# Fitting an antibody to integration host factor subunit beta

A tyrosine on a strand of bacterial integration host factor subunit beta lies where the heavy and light chains of this antibody Fv meet their target. Integration host factor is a DNA-bending protein.

Target sequence: MTKSELISRLAARFPQLVTKDAELSVKMILDAMAKSLTEGQRIEIRGFGSFDLNYRPPRIGRNPKSGEKVHVPEKYVPHFKAGKEMRERVDYQKD

Starting antibody: VH: QVQLVQSGAELKKPGSSVKVSCKASGYTFTDYSMNWVKQAPGQGLEWIGRIFPHDGITHYNQDFKDKATLTVDKSTNTAYMELSSLRSEDTAVYYCARNVDNRLKDWGQGTLVTVSS VL: DIQMTQSPSTLSASVGDRVTITCKASENVRNYLSWYQQKPGKAPKLLIYGASTLQTGVPSRFSGSGSGTDFTLTISSLQPDDFATYYCGQNRGLLVTFGQGTKVEVK

The predicted pose of the binder on its target:
């Protein structure tokens, strides 16, 4: 499902929302989540899961084309962790 | 051996600005974020923000967003903190500190900034 | 923002005493908790990181414990060199916050 599909589903479910308002609503939610993660804060959505930052230390990598050593600096990367309810809903072995 | 050497003490008037430097040696400067910490006289430690030298991305404590500006010069392995619109409550010792694996491992010696009329 | 609360604010102790300092986080910081020592006129010095891992060169009389929100620094037998101010600091993700400090002074 893409962002555009999500907007379309929202607009279809709530006919009183013009498509522009549905678009702005989705954008505002996603922007708030992105801002929180960029500021290093955790996102927790009960019944769904959480987004957090994982630390990755610096390392020496290699440019795959030239073979030259490349410093990869430390970084913090977003990581989604599914909550219990979501893990149970997507468990293929229970189907 | 990792060293962080800060610029000397500053005596400033209210309303002016100051730029504190932190020169790094003994490691790859662009690999680790540099952090800045305030300690007012007789007070505890207060984190100001951090900068990633490789791309210049910064993150600030909300209380310092309109007070501090963090920059780097990769050619000299030097981090900078500029404090604007100085007031008496900005009088403090300011430290730079290098982040390593989610800890502030290496600290500069501190820079005293005094703001008086 | 994650707030860190240390107790006590001041602690009087004698050489040889077991000293315990606590730190409470307002949110779960997992094990991203460090302890720092600071003496007058000096920069802070890292003692413990990851809640319980001793920084290289730190005496084994220092230990840390806890996870999530409740953390403890213990000095098993206080030495003259240990009279100082101690800070906890959380570094989960990109934000850092410190406790207000605990001064350990001569009884």

Residues are numbered sequentially along each chain, not by an antibody scheme. Every structure and binding verdict here comes from computation, and none has been measured. Each candidate is made from, and compared with, the best design so far, called the incumbent.

## The heavy-chain loops around target Glu74 and Tyr76

Heavy-chain Asn99His is a far poorer predicted binder than the starting design. Asn99, in CDR-H3, hydrogen-bonds to target Glu74 and Tyr76. The candidate cannot be placed on the target with confidence, so we can only infer that the larger ring fits badly in these surroundings.

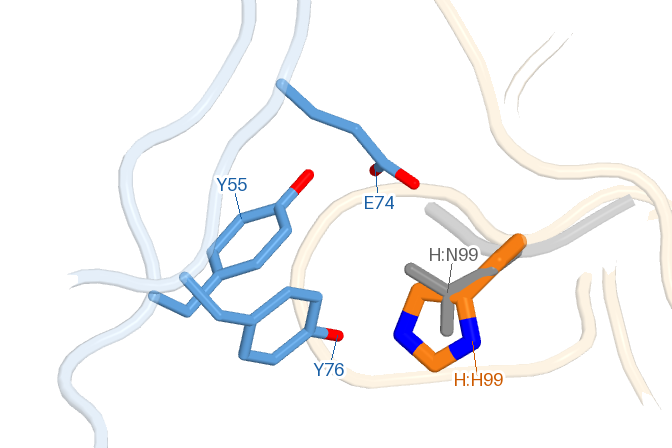
Heavy-chain Asn99His laid onto the earlier pose near target Tyr55, Glu74 and Tyr76, with the old side chain gray, the new one orange and target residues blue. Dashes in these pictures mark polar contacts in a single prediction; the description keeps to bonds found in a majority of the models.

Heavy-chain Asp31Ser, in CDR-H1, leaves the modelled interaction about the same. Serine gives up the hydrogen bond to target His71 but still rests on target Pro58 and bonds backbone to backbone with target Glu74. Heavy-chain Tyr32 also loses touch with Glu74. Both lost contacts appear dispensable, but without a gain the incumbent stays.

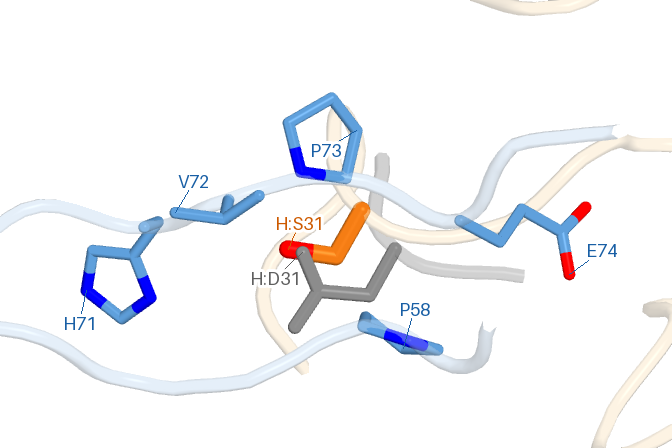
Heavy-chain Asp31Ser with target Pro58 and His71 through Glu74.

Heavy-chain Phe52Met is expected to hurt. The CDR-H2 phenylalanine lies against target Glu74 and Tyr76, whereas methionine yields no reliable pose. A flexible side chain, although hydrophobic, may be a poor substitute for a flat ring.

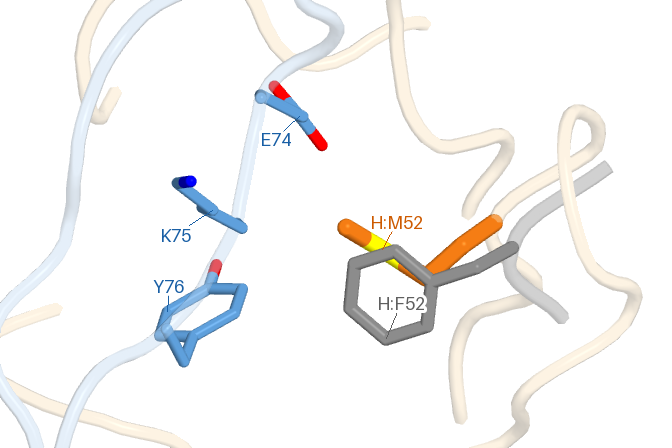
Heavy-chain Phe52Met beside target Glu74, Lys75 and Tyr76.

With heavy-chain Phe52Tyr, the modelled interaction gets much weaker. Again the pose is uncertain, although only a hydroxyl has been added. Together, the two substitutions suggest that this spot needs both the shape of phenylalanine and its nonpolar tip, so Phe52 remains.

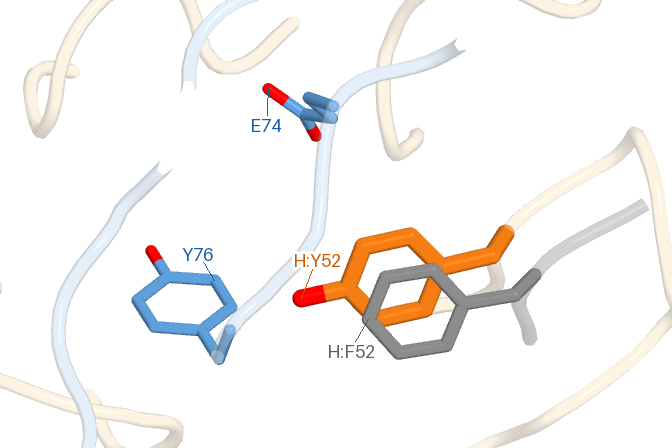
Heavy-chain Phe52Tyr beside target Glu74 and Tyr76.

## The surface from target Tyr55 to His71

Heavy-chain Asp101Asn/Asn102His, in CDR-H3, scores above the incumbent and replaces it. Asn101 sheds a negative charge while keeping the packing and backbone hydrogen bond with target Tyr55. Position 102 still leans on Tyr55 and trades a hydrogen bond to target Tyr76 for packing, plausibly because a ring suits these aromatic neighbours.

Across the interface, light-chain Arg92 gains a hydrogen bond to the backbone of target Glu39, light-chain Leu95 reaches target Thr38, and light-chain Glu27 comes close to the like-charged Glu39. Neither mutation can be credited alone.

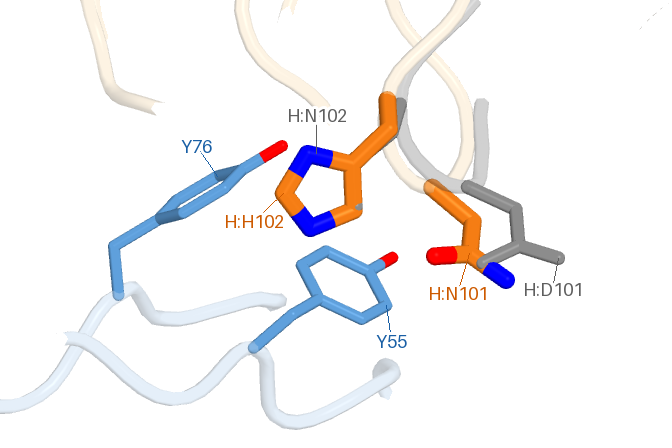
Heavy-chain Asp101Asn/Asn102His with target Tyr55 and Tyr76, the old binder laid onto the new pose.

Heavy-chain Tyr32His is predicted to be harmless, though no improvement, and is not kept. The smaller ring still packs against target Pro58, which may be all this CDR-H1 position needs to do.

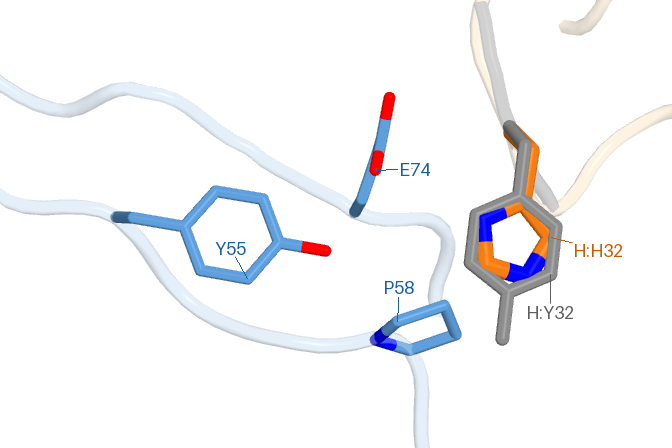
Heavy-chain Tyr32His among target Tyr55, Pro58 and Glu74.

## Target His71, Thr38 and the tyrosines between them

Heavy-chain Thr28Ser with light-chain Leu94Ser scores far below the incumbent. Thr28, in CDR-H1, touches target His71. Leu94, in CDR-L3, nestles against target Thr38, Leu53 and Tyr76 and shares a backbone hydrogen bond with Thr38. No trustworthy pose emerges. Stripping the leucine from that largely hydrophobic patch is the likelier cause, but the pair does not isolate it.

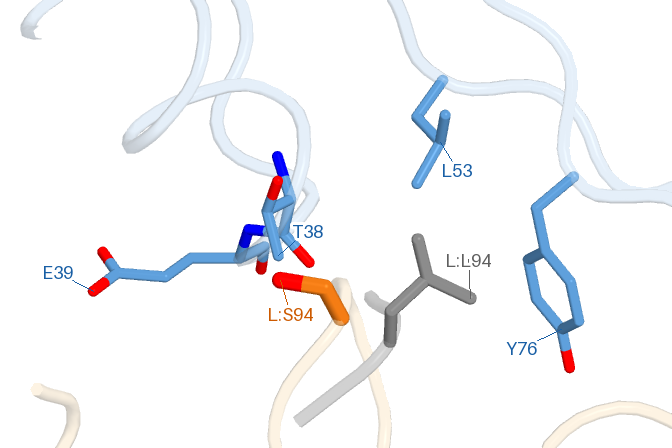
Light-chain Leu94Ser laid onto the earlier pose near target Thr38, Glu39, Leu53 and Tyr76.

Heavy-chain Asn99His, tried on the present incumbent, is expected to help and is carried forward. In this background Asn99 hydrogen-bonds only to target Tyr76. Histidine keeps that bond, reaches target Glu74 and packs against target Tyr55. Heavy-chain Arg50 also gains a salt bridge to Glu74, along with a hydrogen bond and packing against Tyr76.

The same mutation fared badly in the starting design, which differs only at heavy-chain positions 101 and 102. Those neighbours presumably determine whether the ring can settle in, so a rejected mutation can merit another try once its surroundings change.

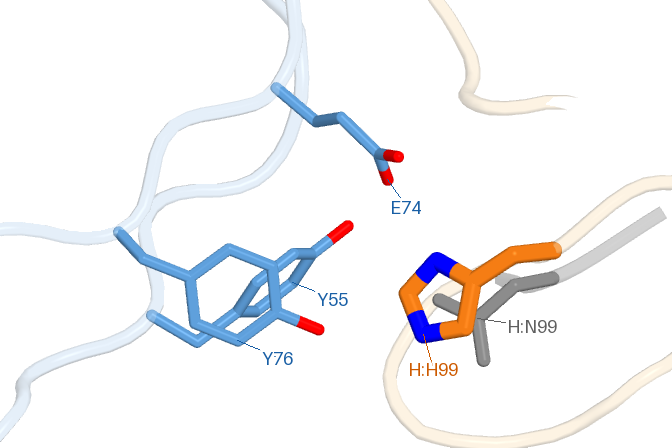
Heavy-chain Asn99His with target Tyr55, Glu74 and Tyr76.

Heavy-chain Asp31Leu/Tyr32His makes no real difference to predicted binding and is set aside. Leucine replaces the hydrogen bond to target His71 with packing on His71 and target Pro73. The Pro58 contacts and the backbone bond to Glu74 on the target persist. Light-chain Glu27 gains a hydrogen bond to target Gln41, while heavy-chain Thr28 leaves His71 and light-chain Arg92 releases the backbone of target Glu39. The gains and losses may simply cancel.

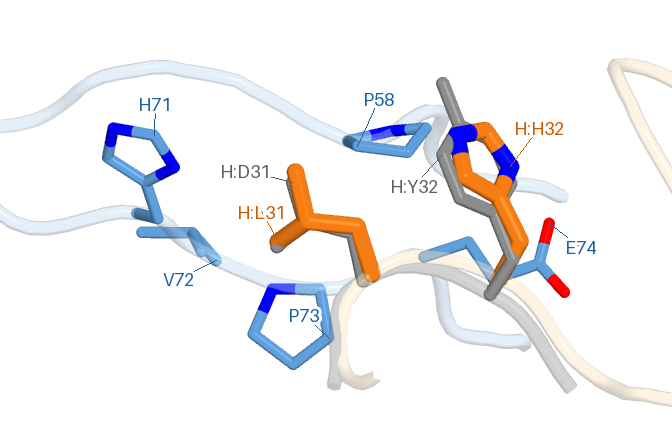
Heavy-chain Asp31Leu/Tyr32His with target Pro58 and His71 through Glu74.

Heavy-chain Thr28Asn scores level with the incumbent, which stays. Asparagine touches target His71 as threonine does, suggesting that this contact does not need threonine's particular shape.

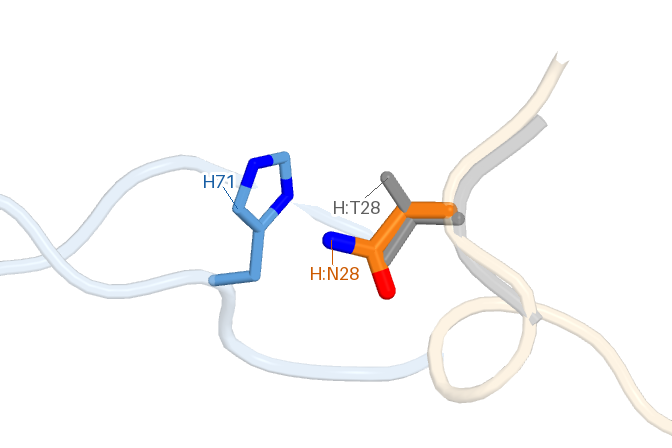
Heavy-chain Thr28Asn beside target His71.

Heavy-chain Ser33Ile with light-chain Leu94Ile is predicted to be very harmful. Ser33, in CDR-H1, hydrogen-bonds to target Glu74 through both backbone and side chain, and isoleucine has no hydroxyl to offer. At position 94, isoleucine branches closer to the backbone than leucine and may fit target Thr38, Leu53 and Tyr76 less well. The model finds no dependable pose, and either mutation could be responsible.

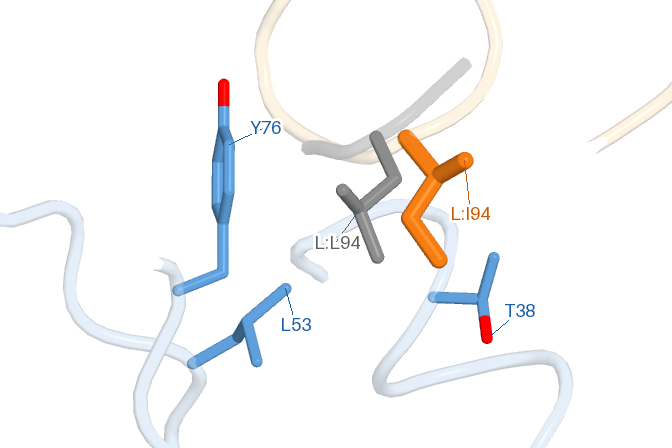
Light-chain Leu94Ile laid onto the earlier pose near target Thr38, Leu53 and Tyr76.

## The target's Glu39 to Gln41 turn and the neighbouring Tyr76 site

Light-chain Glu27Lys, in CDR-L1, is a better predicted binder and becomes the incumbent. The glutamate sat near target Glu39, acid facing acid. Lysine forms a salt bridge there and packs against target Gln41. Light-chain Asn28 gains a backbone hydrogen bond to Gln41, while light-chain Arg92 loses its bond to the Glu39 backbone. Turning repulsion into attraction is the most natural explanation.

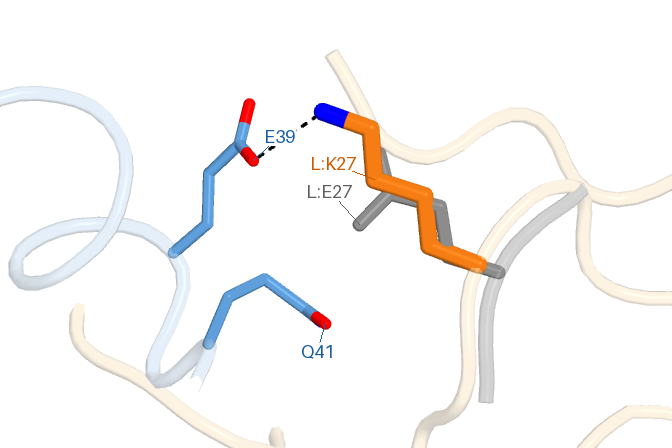
Light-chain Glu27Lys with target Glu39 and Gln41.

Reverting with heavy-chain His99Asn weakens the modelled interaction. Asparagine still hydrogen-bonds to target Glu74 and Tyr76 but no longer packs on target Tyr55. Heavy-chain Arg50 loses its salt bridge to Glu74 and its packing on Tyr76. Histidine stays, its value apparently lying in ring packing and in supporting that arginine.

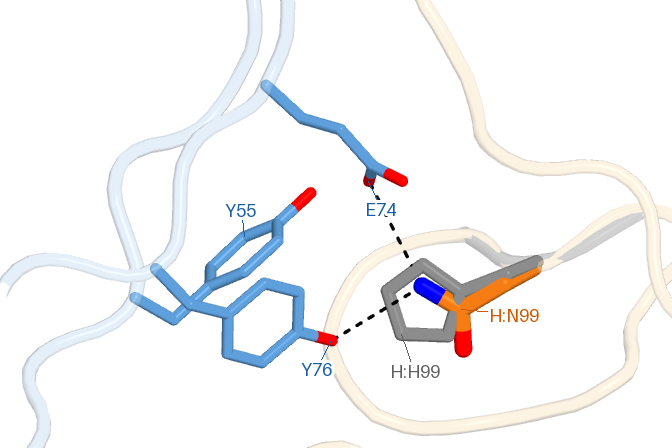
Heavy-chain His99Asn with target Tyr55, Glu74 and Tyr76.

Light-chain Asn28Tyr/Arg92Val is predicted to be helpful and is adopted. Tyr28, in CDR-L1, preserves the backbone hydrogen bond to target Gln41. In CDR-L3, Arg92 had bonded to the backbone of target Gly40 and packed on Gly40 and Gln41, whereas valine only grazes this turn. The contacts do not explain the gain, and the two mutations cannot be separated.

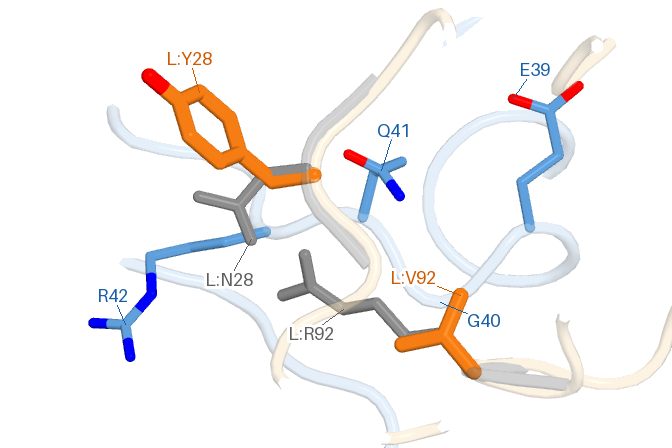
Light-chain Asn28Tyr/Arg92Val with target Glu39, Gly40, Gln41 and Arg42.

Heavy-chain His99Asn, made on this new incumbent, again scores below it. The hydrogen bonds to target Glu74 and Tyr76 survive, but the packing on target Tyr55 goes, as do the Glu74 salt bridge and Tyr76 packing of heavy-chain Arg50. The preference for histidine thus outlasts the light-chain changes.

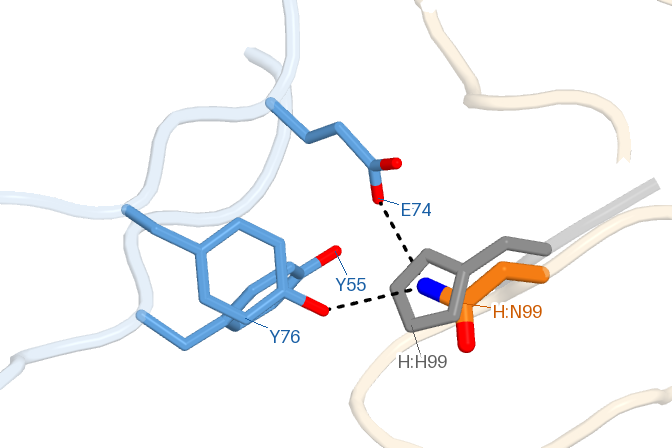
Heavy-chain His99Asn shown against target Tyr55, Glu74 and Tyr76.

## The whole interface

The best design carries heavy-chain Asn99His/Asp101Asn/Asn102His and light-chain Glu27Lys/Asn28Tyr/Arg92Val. It is a far better predicted binder than the start, and its interface is modelled with confidence.

Final antibody: VH: QVQLVQSGAELKKPGSSVKVSCKASGYTFTDYSMNWVKQAPGQGLEWIGRIFPHDGITHYNQDFKDKATLTVDKSTNTAYMELSSLRSEDTAVYYCARHVNHRLKDWGQGTLVTVSS VL: DIQMTQSPSTLSASVGDRVTITCKASKYVRNYLSWYQQKPGKAPKLLIYGASTLQTGVPSRFSGSGSGTDFTLTISSLQPDDFATYYCGQNVGLLVTFGQGTKVEVK

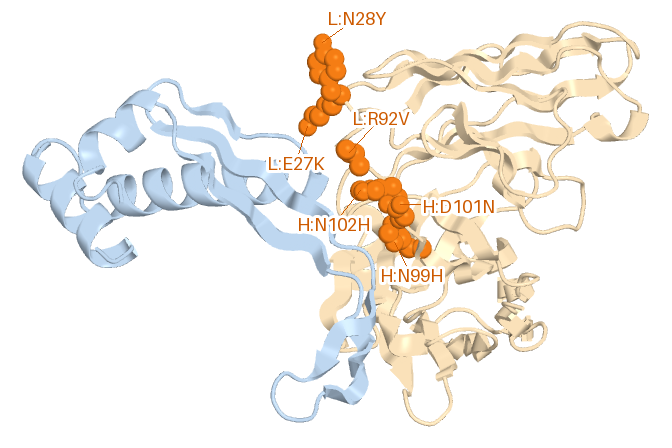
The whole final complex, with the target pale blue, the binder pale orange and side chains that differ from the start as orange spheres.

The predictions favor a binder built around target Tyr55, Glu74 and Tyr76. On the heavy chain, that means phenylalanine at 52, arginine at 50 to pair with Glu74, and histidine at 99, provided Asn101 and His102 accompany it.

On the light chain, they favor a positive side chain at 27 facing target Glu39, and Tyr28 together with Val92. Light-chain Leu94, on target Thr38, Leu53 and Tyr76, and the small hydrogen-bonding heavy-chain Ser33 are best retained, although each was changed only as part of a pair. Heavy-chain positions 28, 31 and 32, near target Pro58 and His71, tolerate the substitutions made in the neutral candidates but show no gain.

The predictions argue against an acid at light-chain 27, methionine or tyrosine at heavy-chain 52, and judging heavy-chain 99 apart from its neighbours.